# Shaping a minibinder for an N-acetyltransferase domain-containing protein

Target, an N-acetyltransferase domain-containing protein: MISERVTGALVIRTALPAEAETIADLHVRARSTYYPDGLPQADFDWAEAWRGAIERPDGHVLCAVAQGRIAGIASFRTPQGAPADTVKLFQFHVDPGHWRAGVGTALHAACVEEWRADGKRTAVLDVHTDNRRAQGFYARQGWIPDPENPPAEGDHHLFLCFSVPGQ

Starting binder: RPRLSPRDRRALDRLIRSLRRAFRRRGITPRQVRDELAHFFNFNLDDTREDRRLMEEIFQSFLADVRRRR

A model of the two together, with the target as the first chain:
Amino acid sequence: MISERVTGALVIRTALPAEAETIADLHVRARSTYYPDGLPQADFDWAEAWRGAIERPDGHVLCAVAQGRIAGIASFRTPQGAPADTVKLFQFHVDPGHWRAGVGTALHAACVEEWRADGKRTAVLDVHTDNRRAQGFYARQGWIPDPENPPAEGDHHLFLCFSVPGQ
Amino acid sequence: RPRLSPRDRRALDRLIRSLRRAFRRRGITPRQVRDELAHFFNFNLDDTREDRRLMEEIFQSFLADVRRRR
């Protein structure tokens, strides 16, 4: 079998545990864009944390791969105690170097399709109030303020919900 | 909601120690500390109302501890 280099379309797939360090690096780069004073000097092992998230039997971690590189990551599951038809988008990050390349839209569409196929009716998330880029992106995708957690003065996070299309 | 699993508790303790060191060196603010704790809870737990209350208790304990250091 001859292996050929494939240059092409964005591929959305399940993340692998061996990719945890790469994903943690992407996570830090994305988070750093909305913390004006930077992230704390990190002694915390985010690679171990991402490996745990990838290996969870009740969770899903998708990655968007562009030109052989992970350009985006999404992590979602149903929180314990939440209705079975509710999913929470715990993490959604696009590598700053891949902004404006459609990665976010493609990754989000893949999440929604997974939710629809799994019978989810509602998705929820929280987003840092200083992360204006993500807030704008979510609004364009159809996310709205969560009526169960309306905006309040002094909040550090904005709570959003999304109606998952039926079949 | 039960307390944190031993794995999550160890990870949280490591994070708190790291934040305490960074705070002592004046490398971060109380807001950054709170944001990192909230991120830990969002990432590693289900971020329930009970989780958010625990996170806030931990943050207030962090602030009290750094005020009373000797």
């Amino acid at each position: 079998m001859i292996s050929e280099r494939v240059t092409g379309a964005l591929v959305i797939r399940t993340a692998l545990p061996a990719e945890a360090e790469t994903i943690a690096d992407l996570h830090v780069r994305a988070r750093s864009t909305y913390y004006p004073d930077g992230l704390p000097q990190a002694d915390f092992d985010w690679a171990e944390a991402w490996r745990g998230a990838i290996e969870r039997p009740d969770g899903h971690v998708l990655c968007a791969v562009a030109q052989g590189r992970i350009a985006g990551i999404a992590s979602f599951r149903t929180p314990q105690g939440a209705p079975a038809d509710t999913v929470k988008l715990f993490q959604f990050h696009v590598d700053p170097g891949h902004w404006r390349a459609g990665v976010g839209t493609a990754l989000h569409a893949a999440c929604v399709e997974e939710w629809r196929a799994d019978g989810k009716r509602t998705a929820v998330l929280d987003v840092h109030t200083d992360n204006r880029r993500a807030q704008g992106f979510y609004a364009r995708q159809g996310w709205i303020p969560d009526p169960e957690n309306p905006p309040a003065e002094g909040d550090h996070h904005l709570f959003l919900c999304f109606s998952v299309p039926g079949q | 909601r039960p307390r944190l699993s031993p794995r999550d508790r160890r990870a949280l303790d490591r994070l708190i120690r790291s934040l305490r060191r960074a705070f002592r060196r004046r490398g971060i603010t109380p807001r950054q500390v709170r944001d990192e704790l909230a991120h830990f809870f969002n990432f590693n737990l289900d971020d329930t109302r009970e989780d958010r209350r625990l996170m806030e208790e931990i943050f207030q304990s962090f602030l009290a501890d750094v005020r009373r250091r000797r």

All structures and binding outcomes here are computed predictions, not laboratory measurements.

## Helix 2 and the surface around target R31

Weaker or stronger: the binder with A11E and E36I? Neither, by prediction. Binder position 11 leaves target F44, while I36 trades a salt bridge to target R31 for packing on F44. The pose shifts and binder D35 takes over the bridge, which may offset the loss. The starting design remains the parent, the best so far, on which each new design is built.

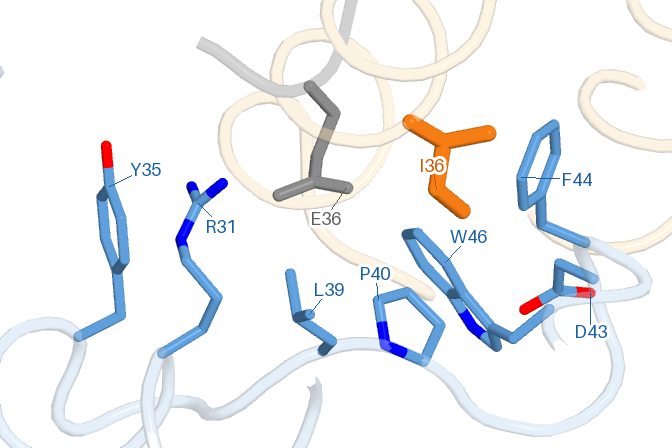
E36I near target R31, P40 and F44, with the old side chain gray, the new one orange and target residues blue. These views use one predicted model apiece and draw its polar contacts as dashes; the discussion ignores those that don't recur across predictions.

Do E36V, A38V and R49I bring about stronger binding than the parent's? No, predicted binding weakens. The binder cannot be placed reliably, so its new contacts are unknown. Binder A38 and R49 only graze the target, which makes E36's salt bridge the likelier loss.

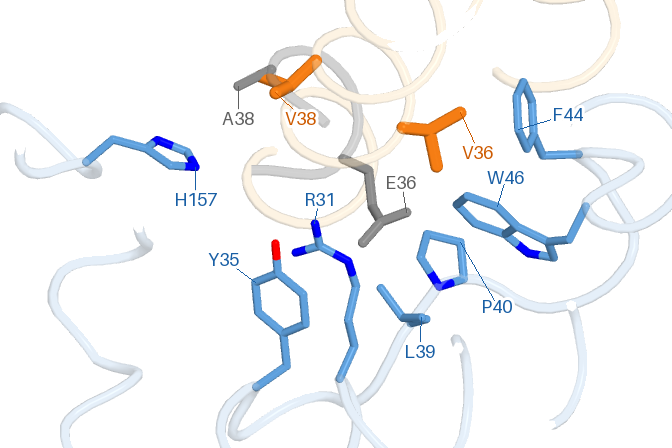
E36V and A38V near target R31, P40 and H157.

E36K, F40L and D47N: good idea or bad idea for binding? Bad idea; predicted binding drops sharply, and no dependable pose emerges. In the parent, these positions meet target R31, F44 and K88, respectively. A lysine facing R31 probably repels it, and asparagine cannot form a salt bridge with K88.

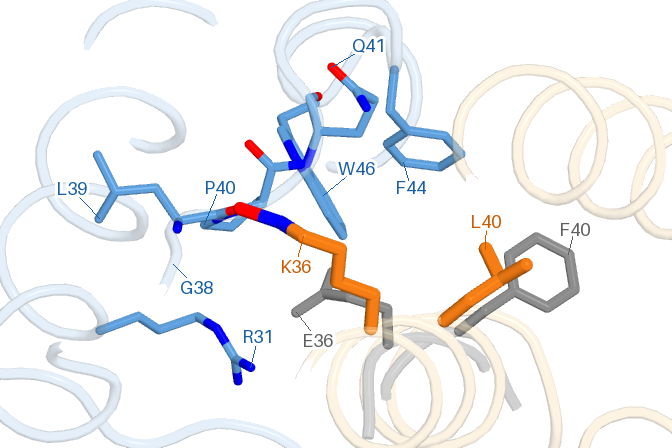
E36K and F40L near target R31, F44 and W46.

## The edge at target H156 and H157

Could you assess whether A22L, R31Q and N44M make a better or a worse binder? A better one, as modelled. Binder L22 reaches target A42, where alanine had no lasting contact. Binder position 31 exchanges a salt bridge with target D130 for a hydrogen bond and packing with target H156, while M44 finds no regular partner. The new contacts may outweigh losses elsewhere, though no mutation is tested alone. All three carry forward.

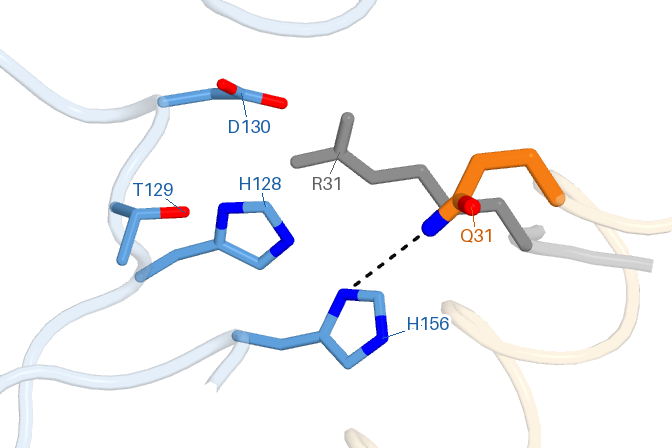
Binder R31Q near target H128, D130 and H156.

Weaker or stronger: the binder with D35F, R49Q and R52M? Much weaker, by prediction, with no trustworthy pose. Binder D35 had rested against target Y35 and hydrogen-bonded to H128, whereas both arginines made little contact. A bulky, nonpolar ring probably fits poorly in the aspartate's place.

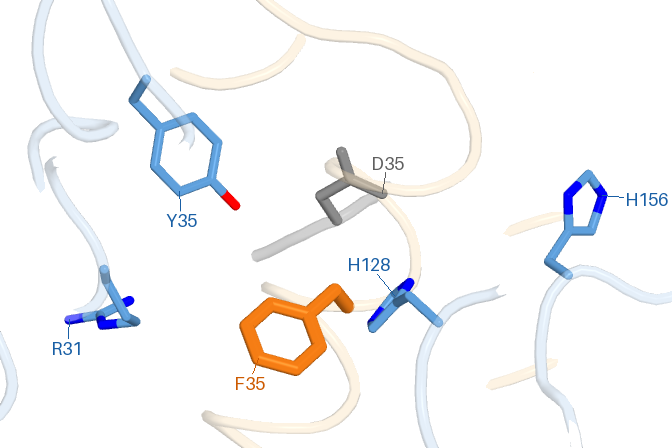
D35F near target R31, Y35 and H128.

Do A38I and N42L improve on the parent's binding? No, computed binding weakens. Both positions only skim the target before and after. Binder H39 loses target H27 and hydrogen-bonds to target R31 instead, but the contacts offer no clear explanation.

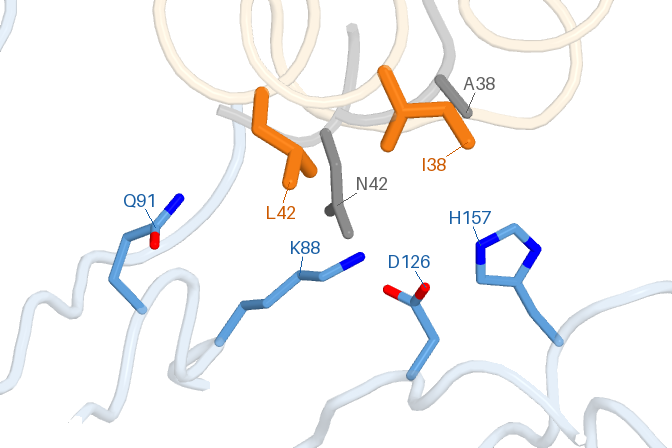
N42L and A38I near target K88, Q91 and H157.

## The target loops at P40 and Q80

How about L15N, S18G and E36D: good idea or bad? Bad idea; expected affinity falls steeply, and the binder's placement is uncertain. The mutations remove the leucine lying against target F44 and the serine bonded to target D43's backbone, and shorten the acid reaching target R31. Glycine may also loosen helix 1.

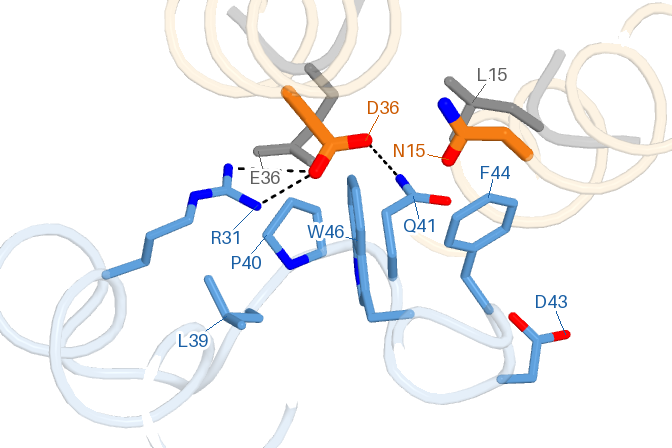
E36D and L15N near target R31, D43 and F44.

Would you judge the design with E36Q and L45G a better or a worse binder? A far worse one, in the prediction. Binder Q36 is about glutamate's size but neutral, and it loses the bridge to target R31 and the packing on P40. Binder G45 gains a backbone hydrogen bond to target R77. The missing bridge is a plausible cause, though a more flexible loop could contribute.

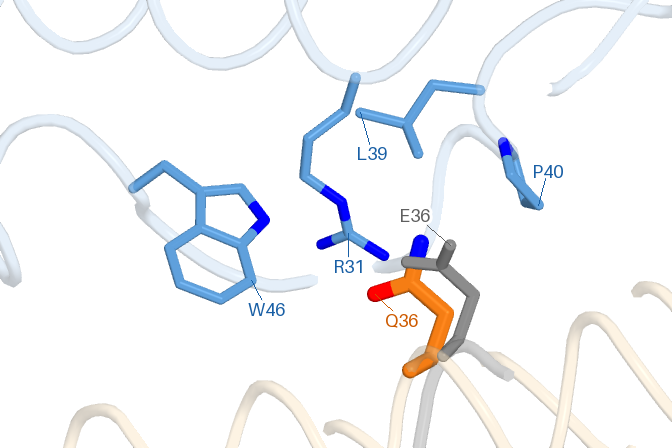
E36Q near target R31, P40 and W46.

Weaker or stronger with I28F, D46G and R49A? Much weaker, as computed, and without a reliable pose. In the parent, binder I28 leans on target P40 and R49 hardly engages. Binder D46 pairs with target R77, nestles against P79 and Q80, and bonds to Q80's backbone, so its loss is the leading suspect.

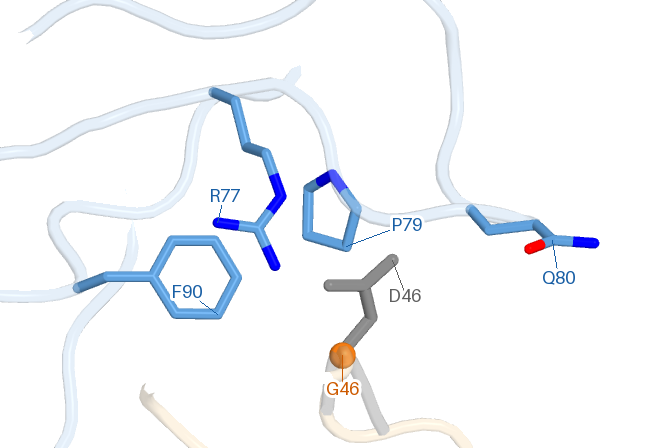
D46G near target R77, P79 and Q80.

## The aromatic pocket and its rim

Do A11K, Q32M and N42D bring about stronger binding than the parent's? Yes, stronger binding is predicted. Binder K11 swaps contact with target F44 for a salt bridge to E48. Binder M32 gives up a hydrogen bond to target G38's backbone and lies against Y35 and P40, rings that suit a nonpolar chain. Binder position 42, previously marginal, now meets target F90 and bonds through its backbone to R77. Their shares cannot be separated, and all three enter the parent.

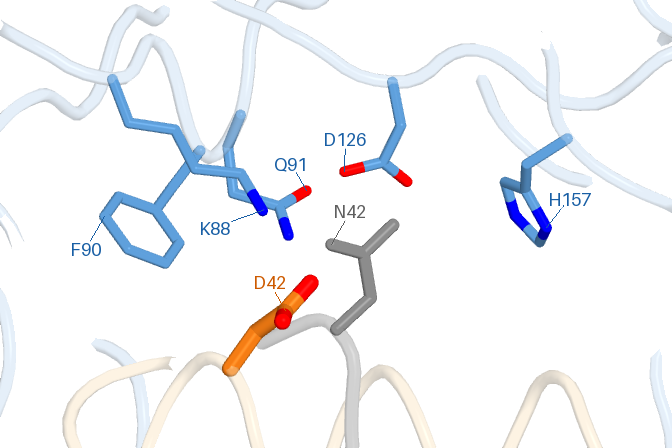
N42D near target K88, F90 and Q91.

K11S with F43G: good idea or bad idea for binding? Bad idea; modelled binding plunges, and no convincing pose remains. Binder F43 had filled a pocket lined by target H27, W46, A49, W50, A53 and Q91. Glycine would leave it empty, and serine cannot keep the salt bridge to target E48.

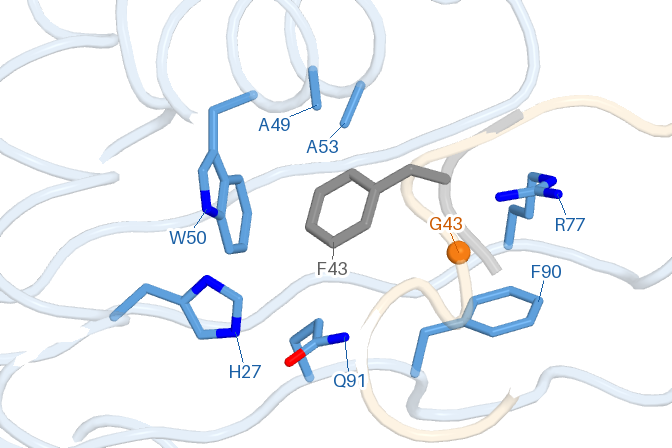
F43G near target H27, W50 and Q91.

Could I ask whether K11G, L22V and Q31M make this binder better or worse? Worse, the prediction says. Binder G11 loses the bridge to target E48, the shorter V22 merely brushes target P40 and Q41, and M31 lets go of target H156. Any of these losses could matter.

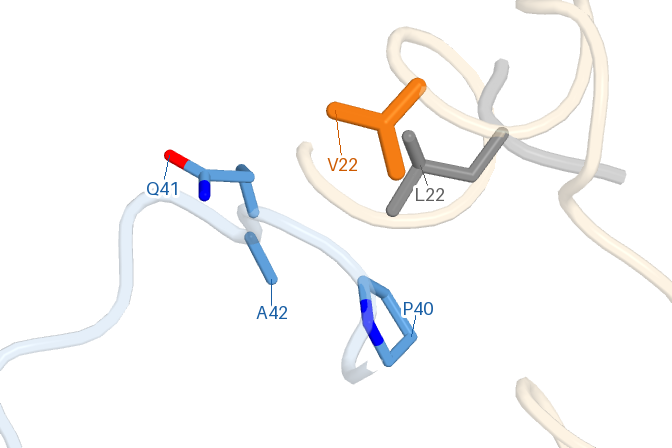
L22V near target P40, Q41 and A42.

Weaker or stronger: the binder with L22V, Q31T and F43I? Weaker, by prediction. Binder V22 and T31 scarcely reach their former partners. Binder I43 keeps target W46, A49 and W50 but loses H27, A53 and Q91, suggesting that a smaller hydrophobic group only partly replaces the ring.

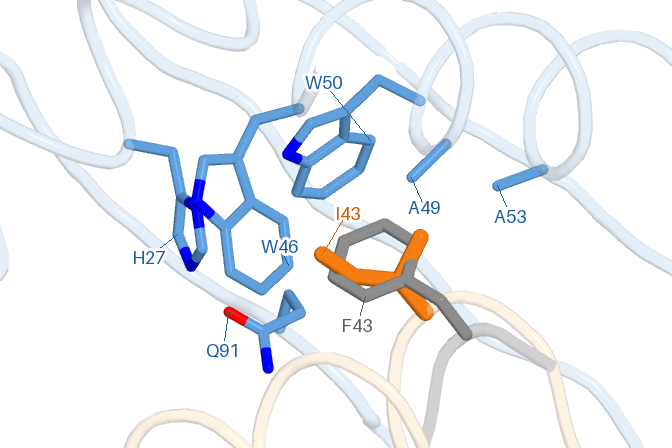
F43I near target H27, W46, W50 and A53.

Do K11R and E36R strengthen binding over the parent? No, predicted binding weakens greatly, and the pose is unresolved. Binder position 11 stays positive, but position 36 reverses its charge beside target R31. As with E36K, repulsion is a reasonable inference.

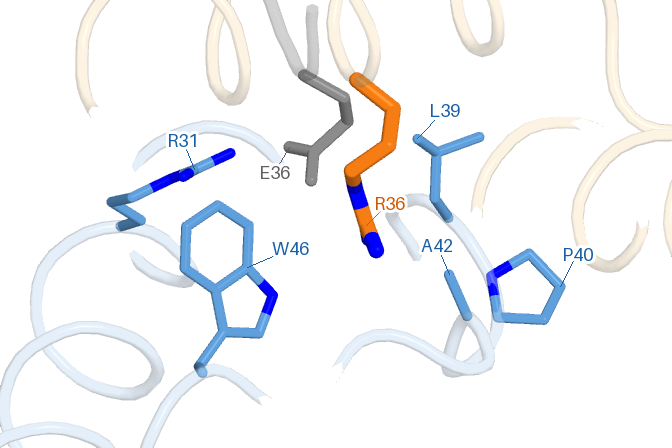
E36R near target R31, P40 and W46.

## Around target F44 and W46

L15F plus G27R: good idea or bad idea? Good idea; expected affinity rises. Where leucine made only glancing contact, binder F15 settles against target A42, F44 and W46. Binder R27 newly reaches target P40, although L19 and E36 lose it. Binder D35 also gains a bridge to target R31, and H39 a hydrogen bond to target Q91. Aromatic packing plausibly helps, but the gain belongs to the pair, and both carry forward.

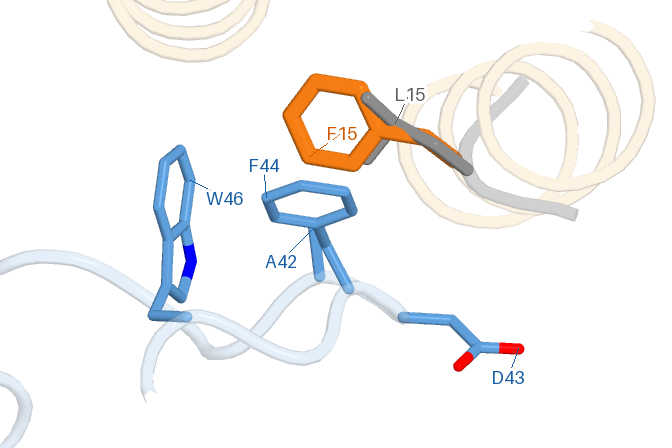
L15F near target A42, F44 and W46.

Could you assess whether P30L, H39V and R67E give a better or a worse binder? Neither; predicted binding stays comparable. Binder positions 30 and 67 remain unengaged. Binder V39 loses histidine's hydrogen bonds to target H27, R31 and Q91 but still presses against R31 and W46, so packing may be what counts here. The parent is kept.

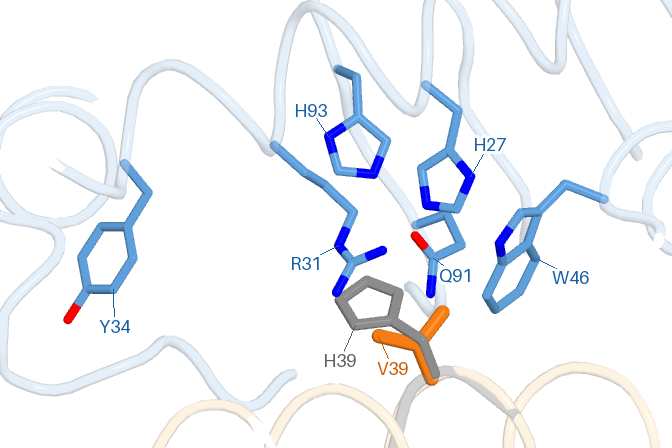
H39V near target H27, R31, W46 and Q91.

Weaker or stronger with I28F and H39V? Neither, as modelled, and the parent stays. Binder V39 behaves as before, while F28 gains contact with target L39 and P40 for no net benefit. Its tolerance here adds to the suspicion that D46G hurt the earlier I28F design.

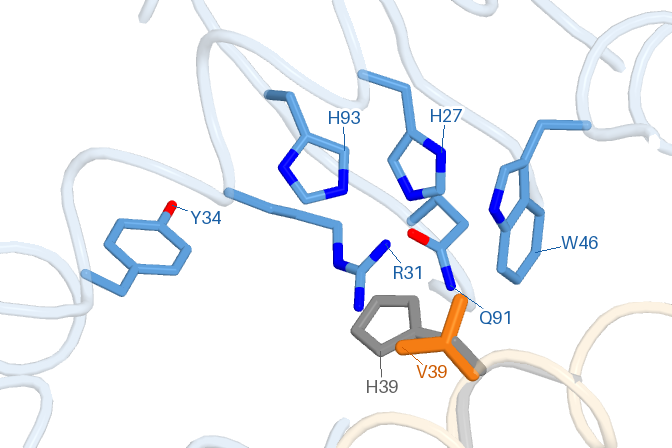
H39V beside target R31, Y34, W46 and H93.

## The polar contacts at target R31 and R77

Do Q31R, E36D and D46L bring about stronger binding than the parent's? No, computed binding is far weaker. Binder R31 moves from target H128 and H156 to a bridge with D130, and binder D36 still pairs with target R31. Binder L46, however, loses the bridges to target R56 and R77 and its hold on P79 and Q80. That looks the likeliest cost, though binder K11 also parts from target E48.

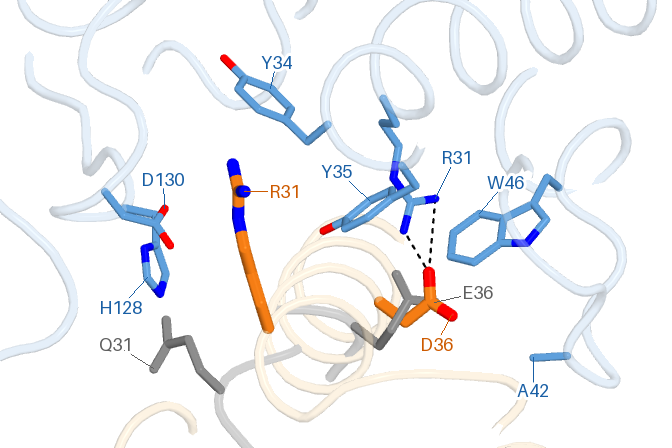
Binder Q31R and E36D near target R31, H128 and D130.

F15W, S18N and D46N: good idea or bad idea for binding? Bad idea; predicted binding drops heavily. Binder W15 retains target F44 and W46, but N18 loses the bond to target D43's backbone, and other helix 1 contacts slip. Binder N46 hydrogen-bonds to target R56 and Q80 yet forms no salt bridges. Both the lost charge and a disturbed helix 1 may contribute.

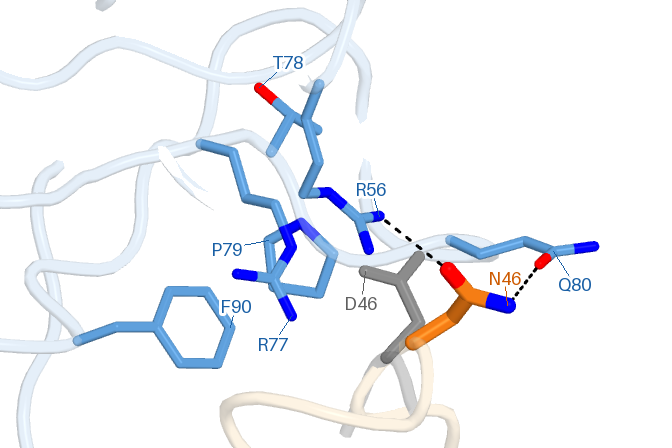
D46N near target R56, R77 and Q80.

## The whole interface

The best design carries A11K, L15F, A22L, G27R, R31Q, Q32M, N42D and N44M. It is predicted to bind far better than the starting binder, and its interface is modelled with confidence.

Its sequence: RPRLSPRDRRKLDRFIRSLRRLFRRRRITPQMVRDELAHFFDFMLDDTREDRRLMEEIFQSFLADVRRRR

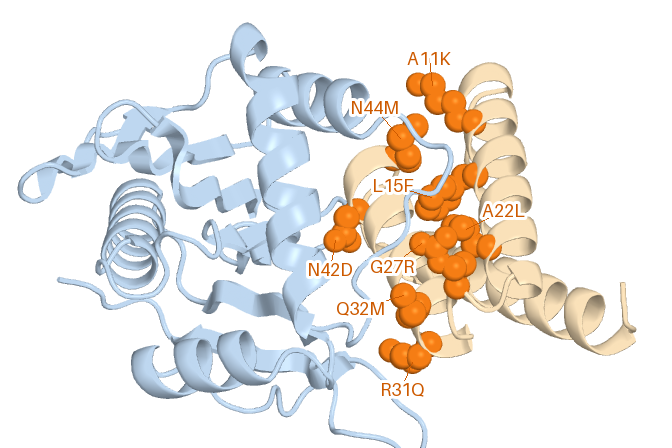
The final complex, with the target pale blue, the binder pale orange and side chains that differ from the start as orange spheres.

Along binder helix 1 and the following loop, the predictions favor lysine at 11 for target E48, phenylalanine at 15 for target F44 and W46, and serine at 18 for target D43's backbone. Leucine at 22 and arginine at 27 supply the length to reach target P40.

On helix 2, they favor phenylalanine at 43 in the pocket by target W50, and acids at 35 and 36 facing target R31. Binder Q31, M32 and D42 extend the contact to target H156, Y35 and F90, respectively, while position 39 accepts histidine or valine. In the next loop, aspartate at 46 suits target R56 and R77, and aspartate at 47 suits target K88.

Because the mutations come in groups, each preference is an inference. With that limit, the predictions argue against a positive charge at binder 36, a bulky ring at 35, smaller side chains at 22 or 43, and any loss of the negative charge at 46.